The target was a DNA-binding protein from Gammaproteobacteria, or possibly one domain of it: MIKERVITIIKHSGMKNPELEAQTGIGRYTWQNIRNKPERELKTEEIEAVVKLYPHYALWIASGEIAPEIGQTSPEYDEVNSKLDSRAEG

The starting design was an 87-residue helical minibinder: MSEAEREIERLWALIGSTVEALRESVGTARQRQFQRDLARAAERRDPDGLRRAIREHPEEAADFADMASHLEELIERLEAARRRARQ

Computed backbone of the complex, before any changes:
Amino acid sequence: MIKERVITIIKHSGMKNPELEAQTGIGRYTWQNIRNKPERELKTEEIEAVVKLYPHYALWIASGEIAPEIGQTSPEYDEVNSKLDSRAEG
Amino acid sequence: MSEAEREIERLWALIGSTVEALRESVGTARQRQFQRDLARAAERRDPDGLRRAIREHPEEAADFADMASHLEELIERLEAARRRARQ
């Protein structure tokens, strides 16, 4: 589901809630609720904020699919296919 | 739009986000009234209204002390940005 893929992205990023606030303009206590409350569904603006931070995950966020030939990937794809190591970390 | 004006807009968005996060946490009628007073002030973009809500609901502000403290910090940053926008 979209929320699970968004949670995967923010965990993979290593960003804590104050940094998510700084990067997205969405408050740190909102991110706390998103992470900690399974019943808390994402709002459209919250999904959009993550897509703006990680546009190469946009297809995966929305659909669960990737298309690496057009630069649309997932965190797992990038990790497995990491070849330039530290340079590719976003 | 100037840098100060962009900061003002961002701060109102953060205030709104924080007040919405509180709505997801309140349980008692008094806590819900506290949140509604904050939400009304945020909708009106009224920093004095936000401060008044915190002052007039001392027990509820204590129940959510971290959020209340963060709101006061955002209000201080907002007022500083408004001063810069007027200079």
């Amino acid at each position: 589901m979209i929320k699970e893929r968004v949670i995967t992205i923010i965990k993979h990023s290593g960003m804590k809630n104050p940094e998510l606030e700084a990067q997205t303009g969405i408050g740190r206590y909102t991110w706390q609720n998103i992470r900690n409350k399974p019943e808390r569904e994402l709002k459209t603006e919250e999904i959009e904020a993550v897509v703006k931070l990680y546009p190469h995950y946009a297809l995966w966020i929305a659909s669960g699919e990737i298309a690496p030939e057009i630069g649309q990937t997932s965190p797992e794809y990038d990790e497995v296919n990491s070849k330039l190591d530290s340079r590719a970390e976003g | 739009m100037s840098e100060a004006e962009r900061e003002i807009e961002r701060l109102w968005a953060l205030i709104g986000s924080t007040v919405e996060a509180l709505r997801e946490s309140v349980g008692t009628a008094r806590q819900r009234q506290f949140q509604r007073d904050l939400a009304r002030a945020a909708e009106r973009r009224d920093p004095d209204g936000l401060r008044r809500a915190i002052r007039e609901h001392p027990e509820e502000a204590a129940d959510f002390a971290d959020m209340a403290s963060h709101l006061e910090e955002l209000i201080e940053r907002l007022e500083a940005a408004r001063r810069r926008a007027r200079q």

The site ran from target Glu21 through a loop at Gly25, Ile26 and Gly27, along a helix carrying Arg28, Tyr29, Thr30 and Asn33, and into a loop with Lys37, Glu39 and Arg40. The binder laid helix 1 along this surface and brought helix 5 against target Arg28 and Tyr29. All structures, and all verdicts on whether binding went up, went down or held steady, were computed rather than measured. Each mutant was compared with the parent sequence, meaning the best design up to that point, and every swap was in the binder.

## Mutant 1: p.Leu14Lys

Leu14, on binder helix 1, rested against target Glu21, Gly25 and Ile26. With lysine in its place, predicted affinity fell sharply. The mutant had no reliable placement on the target, so its contacts could not be read. Lysine could in principle have paired with target Glu21, but putting a charge where leucine had packed probably cost more than such a pairing could return.

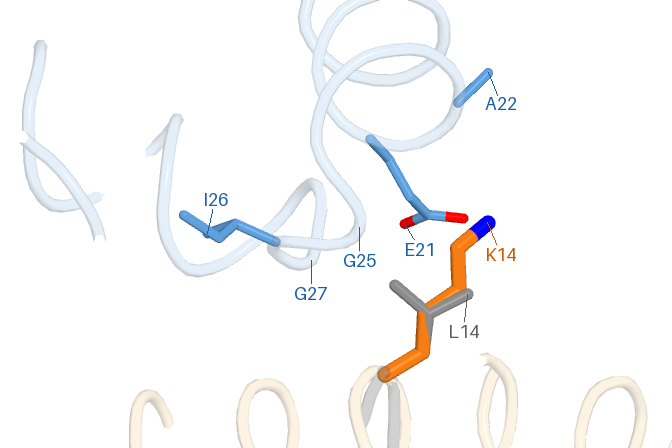
The p.Leu14Lys swap overlaid on the parent pose near target Glu21, Gly25 and Ile26, with the old side chain gray, the new one orange and target residues blue. In every panel, a dashed line is a polar contact in that particular model; the text counts only contacts that most of the models share.

## Mutant 2: p.Ser17Asn and p.Ser25Tyr

Binder Ser17 hydrogen-bonded to target Thr30 and the Gly27 backbone, while Ser25, further along helix 1, only grazed target Asn33 and Lys37. The predicted effect of the pair was strongly negative, and no trustworthy complex emerged. Both swaps enlarged a small side chain, so crowding was plausible, but this mutant alone could not show where.

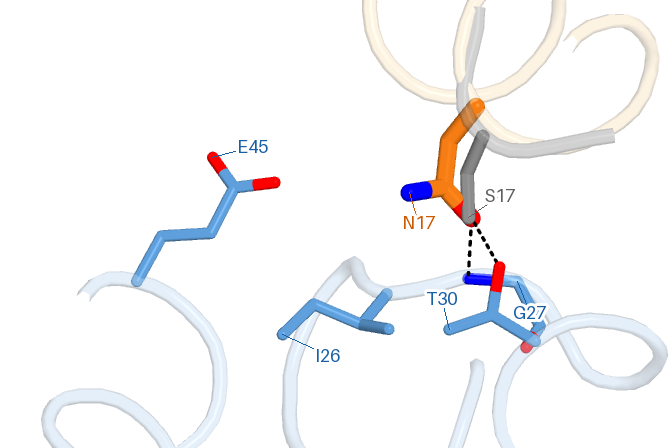
The p.Ser17Asn swap with target Ile26, Gly27, Thr30 and Glu45.

## Mutant 3: p.Ser17Asn and p.Ala21Asn

The same swap at Ser17 came with one a helical turn away, where binder Ala21 lay against target Tyr29 and hydrogen-bonded through its backbone to target Asn33. Predicted binding was much weaker. The binding mode was uncertain, though one possibility was that a polar amide fitted badly in the space used by alanine's methyl group.

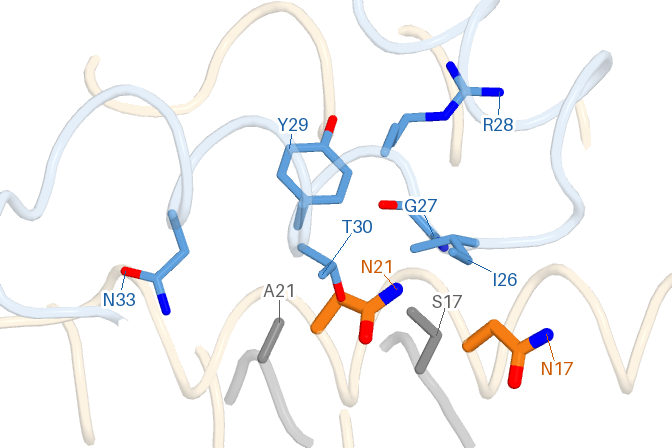
The p.Ser17Asn and p.Ala21Asn swaps beside target Gly27, Tyr29, Thr30 and Asn33.

## Mutant 4: p.Ser17Asn

Here Ser17, the binder's hydrogen-bonding partner for target Gly27 and Thr30, was replaced on its own. Predicted affinity rose, and this mutant became the parent sequence.

Asn17 still bonded to both partners and also packed against target Ile26. Elsewhere, binder Glu24 gained packing with target Asn33, while binder Leu14 lost touch with target Gly25 and binder Glu20 lost its salt bridge to target Lys43. The longer amide probably filled the space by the loop better while still satisfying its polar groups. In hindsight, Tyr25 and Asn21 were the likely liabilities in mutants 2 and 3.

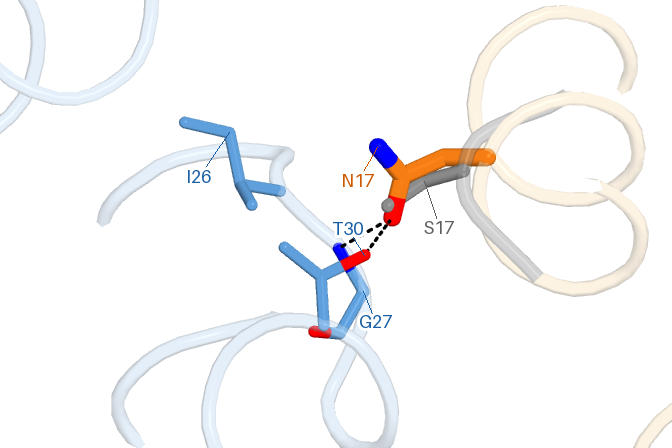
The p.Ser17Asn swap with target Ile26, Gly27 and Thr30.

## Mutant 5: p.Ala21Glu and p.His70Glu

In the new parent sequence, Ala21 touched target Tyr29 and Thr30 and kept its backbone bond to Asn33. Binder His70, on helix 5, hydrogen-bonded to target Glu21 and leaned on Arg28 and Tyr29. Making both glutamate was predicted to impair binding.

The binder docked differently, with both new glutamates forming salt bridges to target Arg28 and contacting Tyr29. However, binder Glu21 now sat close to the target's own Glu21. That repulsion, along with the rearrangement, may have outweighed the new charge pairs.

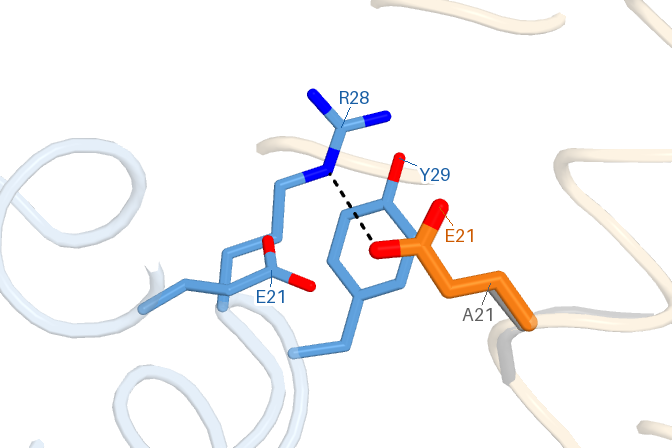
The p.Ala21Glu swap near target Glu21, Arg28 and Tyr29, with the parent binder overlaid on the new pose.

## Mutant 6: p.Leu14Gln and p.Asn17Ser

Binder Leu14 packed against target Glu21, and binder Asn17 engaged target Ile26, Gly27 and Thr30. Together, the swaps were predicted to weaken binding greatly. The binder shifted, neither new residue held a stable contact, and its Glu24 and His70 lost interactions too. Returning to serine undid the earlier gain, but the size of the drop suggested that losing the nonpolar leucine also mattered.

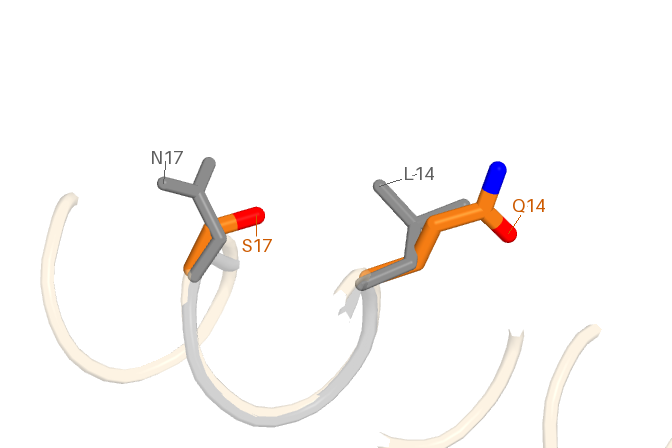
The p.Leu14Gln and p.Asn17Ser swaps, with the parent binder overlaid on the new pose and no target residue drawn.

## Mutant 7: p.Leu14Gln and p.Ser25Asn

Glutamine again replaced the leucine next to target Glu21, this time with a swap at binder Ser25, which skimmed target Asn33 and Lys37. Predicted affinity fell steeply.

Asn25 hydrogen-bonded to both of those residues, but Gln14 hardly reached target Glu21 and Arg28. Binder Asn17 traded its bonds to target Gly27 and Thr30 for the Gly25 backbone, and binder His70 lost its bond to target Glu21. Since every replacement of Leu14 had accompanied a large loss, leucine probably helped keep helix 1 seated.

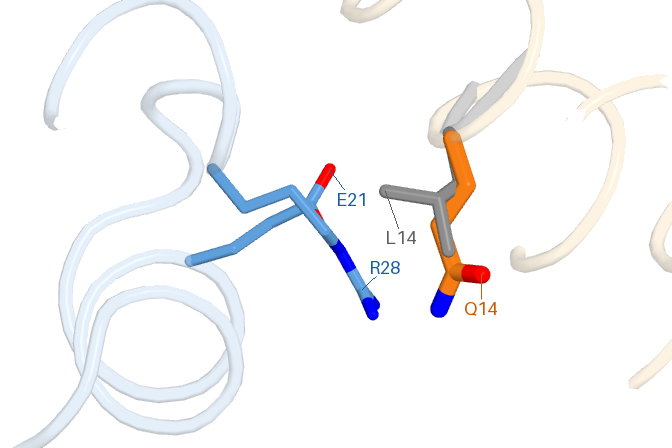
The p.Leu14Gln swap near target Glu21 and Arg28, with the parent binder overlaid on the new pose.

## Mutant 8: p.Asn17Ser and p.Ser25Gln

This mutant shortened the binder residue facing target Ile26, Gly27 and Thr30 and lengthened the one near Asn33 and Lys37. The predicted effect was negative. Ser17 bonded to target Gly27 and Thr30 but lacked the Ile26 packing, and binder His70 lost its bond to target Glu21. Gln25 made a hydrogen bond to target Asn33, apparently too little to compensate.

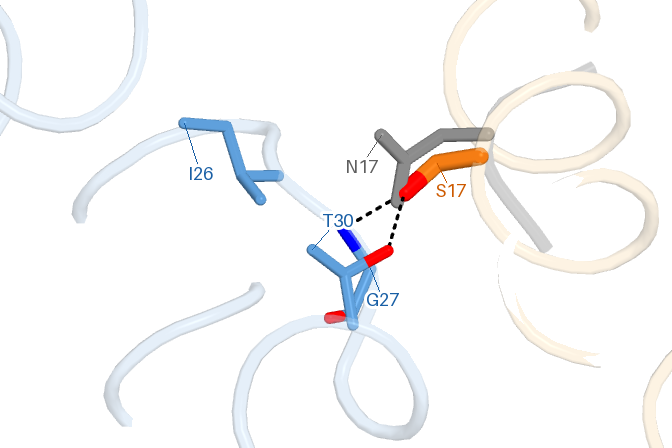
The p.Asn17Ser swap beside target Ile26, Gly27 and Thr30.

## Mutant 9: p.Gln33Glu and p.Met67Gln

Gln33, on binder helix 2, had no lasting contact with the target, whereas Met67, on helix 5, pressed against target Tyr29. Predicted binding was far weaker after the swaps. Glu33 stayed out of contact and Gln67 still met the tyrosine, so the contacts did not explain the loss. A polar amide may have suited the ring less than methionine did, but the added charge could not be ruled out.

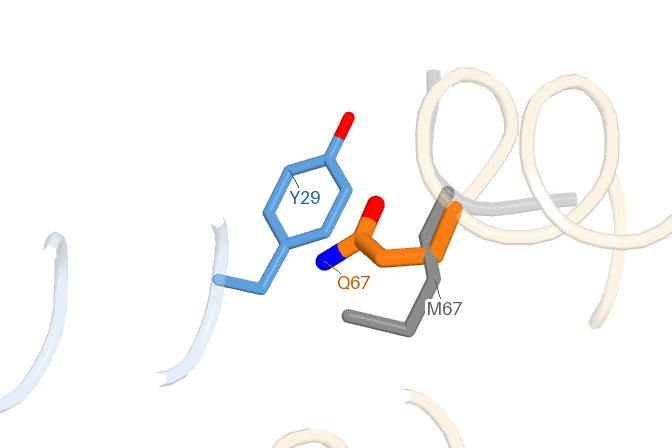
The p.Met67Gln swap next to target Tyr29.

## Mutant 10: p.Glu24Thr

Binder Glu24 formed a salt bridge with target Arg40, packed against and hydrogen-bonded to Asn33, and bonded through its backbone to Lys37. Threonine was predicted to impair binding severely, and it gave no dependable pose. This short, beta-branched residue probably could not reach across to the target loop, and it is also less favorable in a helix.

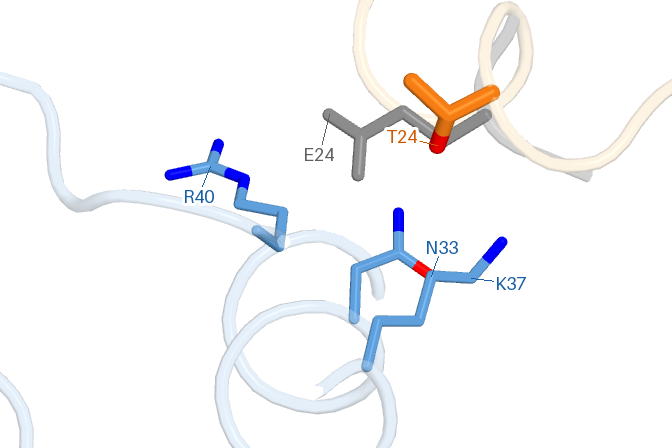
The p.Glu24Thr swap overlaid on the parent pose, with target Asn33, Lys37 and Arg40.

## Mutant 11: p.Asp66Glu and p.His70Arg

On binder helix 5, Asp66 made a backbone hydrogen bond to target Tyr29, and His70 sat among target Glu21, Arg28 and Tyr29. The swaps had a large negative predicted effect, leaving the complex poorly defined. A long, positive arginine beside target Arg28 was a plausible cause, although neither swap was tested alone.

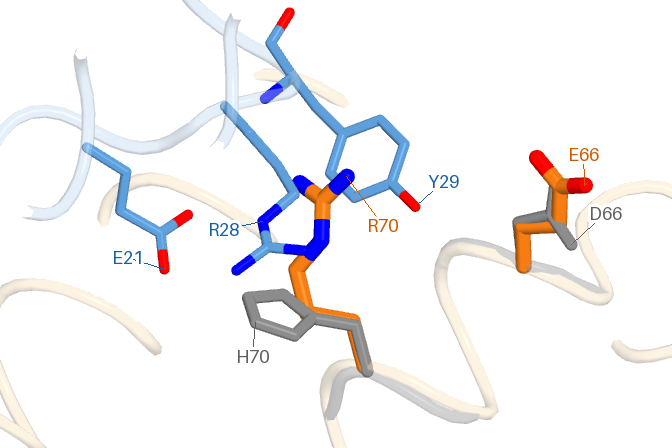
The p.Asp66Glu and p.His70Arg swaps overlaid on the parent pose, with target Glu21, Arg28 and Tyr29.

## Mutant 12: p.Asn17Leu and p.Ala21Tyr

Binder Asn17 supplied hydrogen bonds to target Gly27 and Thr30, and binder Ala21 lay close against target Tyr29 and Thr30. With more hydrophobic residues at both positions, predicted affinity fell a long way. No convincing arrangement was found. Leucine's side chain cannot hydrogen-bond and tyrosine needs far more room than alanine, so either could have unseated the helix.

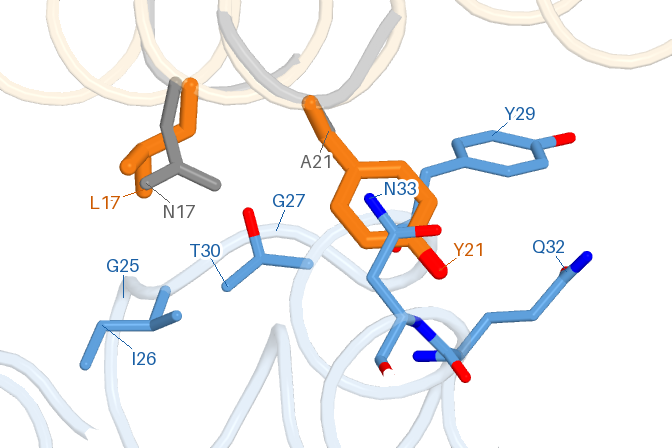
The p.Asn17Leu and p.Ala21Tyr swaps overlaid on the parent pose, near target Gly27, Tyr29, Thr30 and Asn33.

## Mutant 13: p.Thr18Ser

Thr18, on binder helix 1, made only glancing contact with target Tyr29. Removing its methyl group was predicted to weaken binding drastically, and the binder could no longer be placed with confidence. So faint a contact did not account for the result, though the methyl may have supported packing around the tyrosine or within the binder.

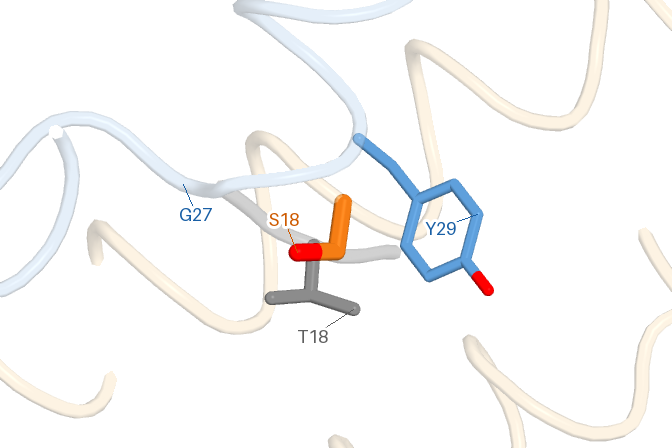
The p.Thr18Ser swap with target Gly27 and Tyr29.

## Mutant 14: p.Ala21Leu and p.Glu24Asp

These swaps enlarged the binder alanine against target Tyr29 and Thr30 and shortened the glutamate that reached target Asn33 and Arg40. Predicted binding was much weaker, with no clear pose to inspect. Leucine may have crowded the target helix, while aspartate kept the charge but may have lacked the reach.

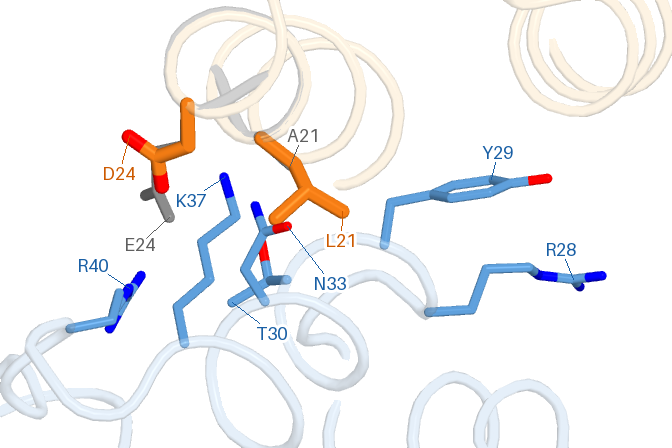
The p.Ala21Leu and p.Glu24Asp swaps overlaid on the parent pose, near target Tyr29, Thr30, Asn33 and Arg40.

## Mutant 15: p.Glu24Asp and p.Asp66Phe

Aspartate again replaced the partner of target Arg40, and phenylalanine replaced binder Asp66, whose backbone bonded to target Tyr29. The predicted effect was heavily negative, and the docking was unreliable. This fitted the idea that short side chains served position 24 poorly, but Phe66 could also have contributed.

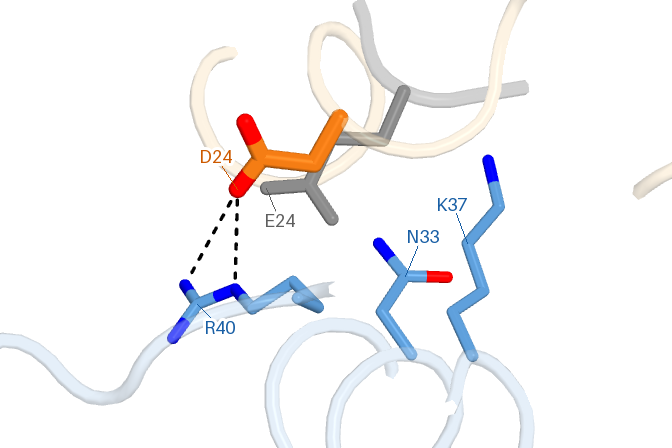
The p.Glu24Asp swap with target Asn33, Lys37 and Arg40.

## Mutant 16: p.His70Trp

Binder His70 combined a hydrogen bond to target Glu21 with packing against Arg28 and Tyr29. Predicted affinity fell sharply with the larger ring. Trp70 touched the same residues but did not make the hydrogen bond, and binder Asp66 lost its backbone bond to target Tyr29. Histidine's compact shape and polar ring probably both mattered.

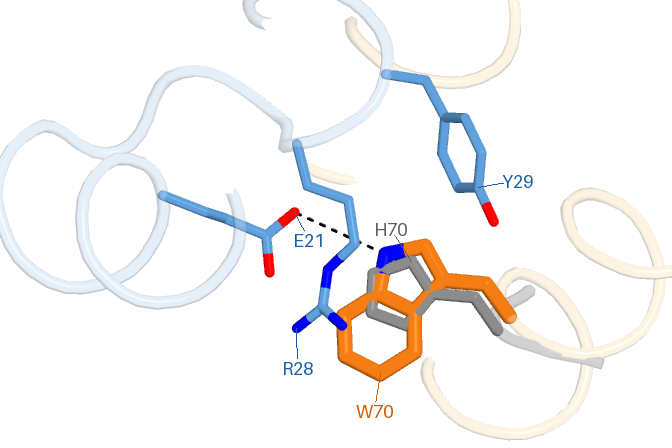
The p.His70Trp swap among target Glu21, Arg28 and Tyr29.

## Mutant 17: p.Glu20Ile

In the parent sequence, Glu20 on helix 1 only brushed target Lys43. Isoleucine was predicted to impair binding. It made no persistent target contact, although binder Leu14 regained its packing with target Gly25. The glutamate may have offered a loose electrostatic attraction even without a salt bridge.

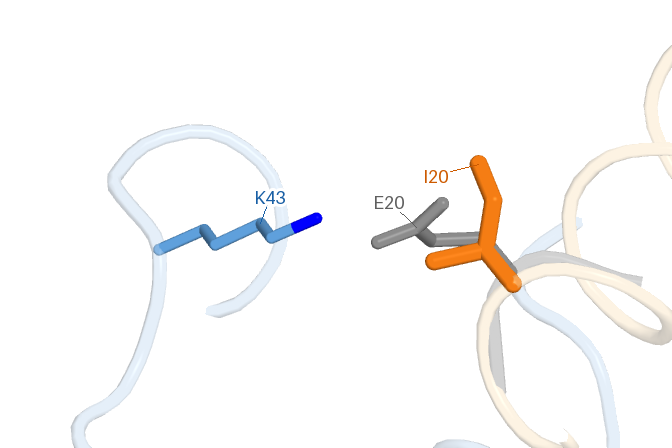
The p.Glu20Ile swap near target Lys43.

## Mutant 18: p.Arg23Lys and p.Ser25Asn

On binder helix 1, Arg23 had no stable target partner, and Ser25 lightly touched target Asn33 and Lys37. The pair was predicted to improve binding, and both swaps joined Asn17 in the parent sequence.

Lys23 remained out of contact, while Asn25 hydrogen-bonded to target Asn33 and Lys37. The amide, apparently spanning a gap that serine could not, was the likelier contributor, though it was never isolated. The same bonds had appeared in mutant 7, where losing Leu14 may have masked their value.

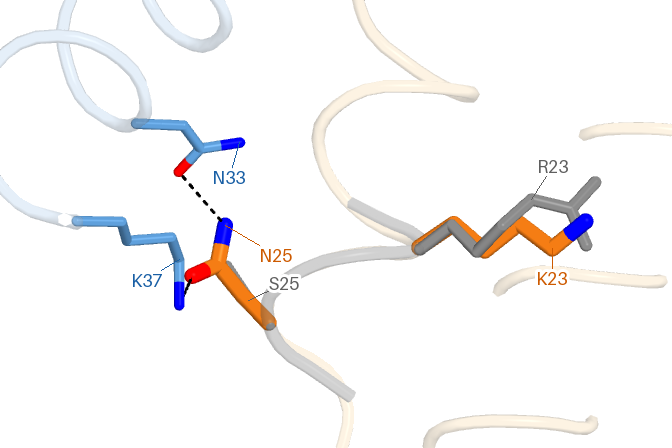
The p.Arg23Lys and p.Ser25Asn swaps with target Asn33 and Lys37.

## Mutant 19: p.Glu24Trp

Tryptophan replaced the binder glutamate that contacted target Asn33 and Lys37 and paired with Arg40. The swap was predicted to strengthen binding and was kept.

Trp24 spread across target Asn33, Lys37, Glu39 and Arg40 and retained the backbone bond to Lys37. The salt bridge and this position's hydrogen bond to target Asn33 disappeared, as did the bond from binder Asn25 to target Lys37. Long charged side chains have nonpolar stems, and covering these with an indole ring probably repaid the losses. Taken with the threonine and aspartate mutants, this suggested that reach mattered more here than charge.

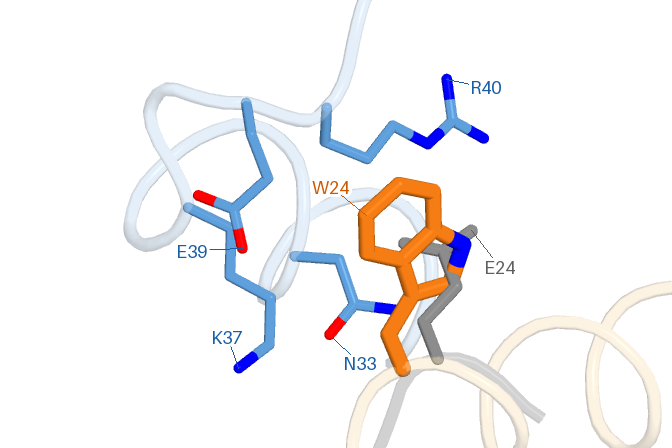
The p.Glu24Trp swap with target Asn33, Lys37, Glu39 and Arg40.

## The final design and what the predictions favored

The best design carried p.Ser17Asn, p.Arg23Lys, p.Glu24Trp and p.Ser25Asn. Its predicted binding was much stronger than that of the starting design, and its interface was modelled with confidence.

Final sequence: MSEAEREIERLWALIGNTVEALKWNVGTARQRQFQRDLARAAERRDPDGLRRAIREHPEEAADFADMASHLEELIERLEAARRRARQ

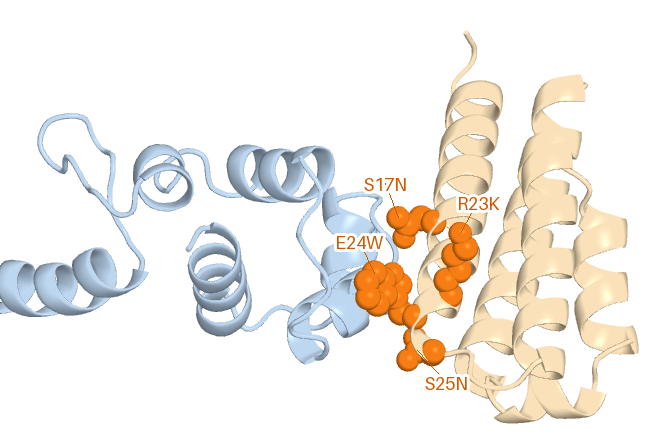
The whole final complex, with the target pale blue, the binder pale orange and the side chains that differ from the start as orange spheres.

Along binder helix 1, the predictions favored nonpolar Leu14 against target Glu21, an asparagine at 17 to bond with target Gly27 and Thr30, and Thr18 and a small Ala21 against target Tyr29. Further along, they favored a broad aromatic ring at 24 over the target loop from Lys37 to Arg40, and probably an asparagine at 25 for target Asn33. On helix 5, they favored keeping Asp66 and Met67 around target Tyr29, with compact His70 hydrogen-bonding to target Glu21 and Arg28.

Single swaps argued against lysine at binder position 14, serine at 18, isoleucine at 20, threonine at 24 and tryptophan at 70. Combined swaps argued, less directly, against larger residues at 21, tyrosine at 25, aspartate at 24, glutamine at 14 or 67, and glutamate or arginine at 70. Although the site was rich in charged residues, the predictions favored close packing and well-placed neutral hydrogen bonds over added charge pairs.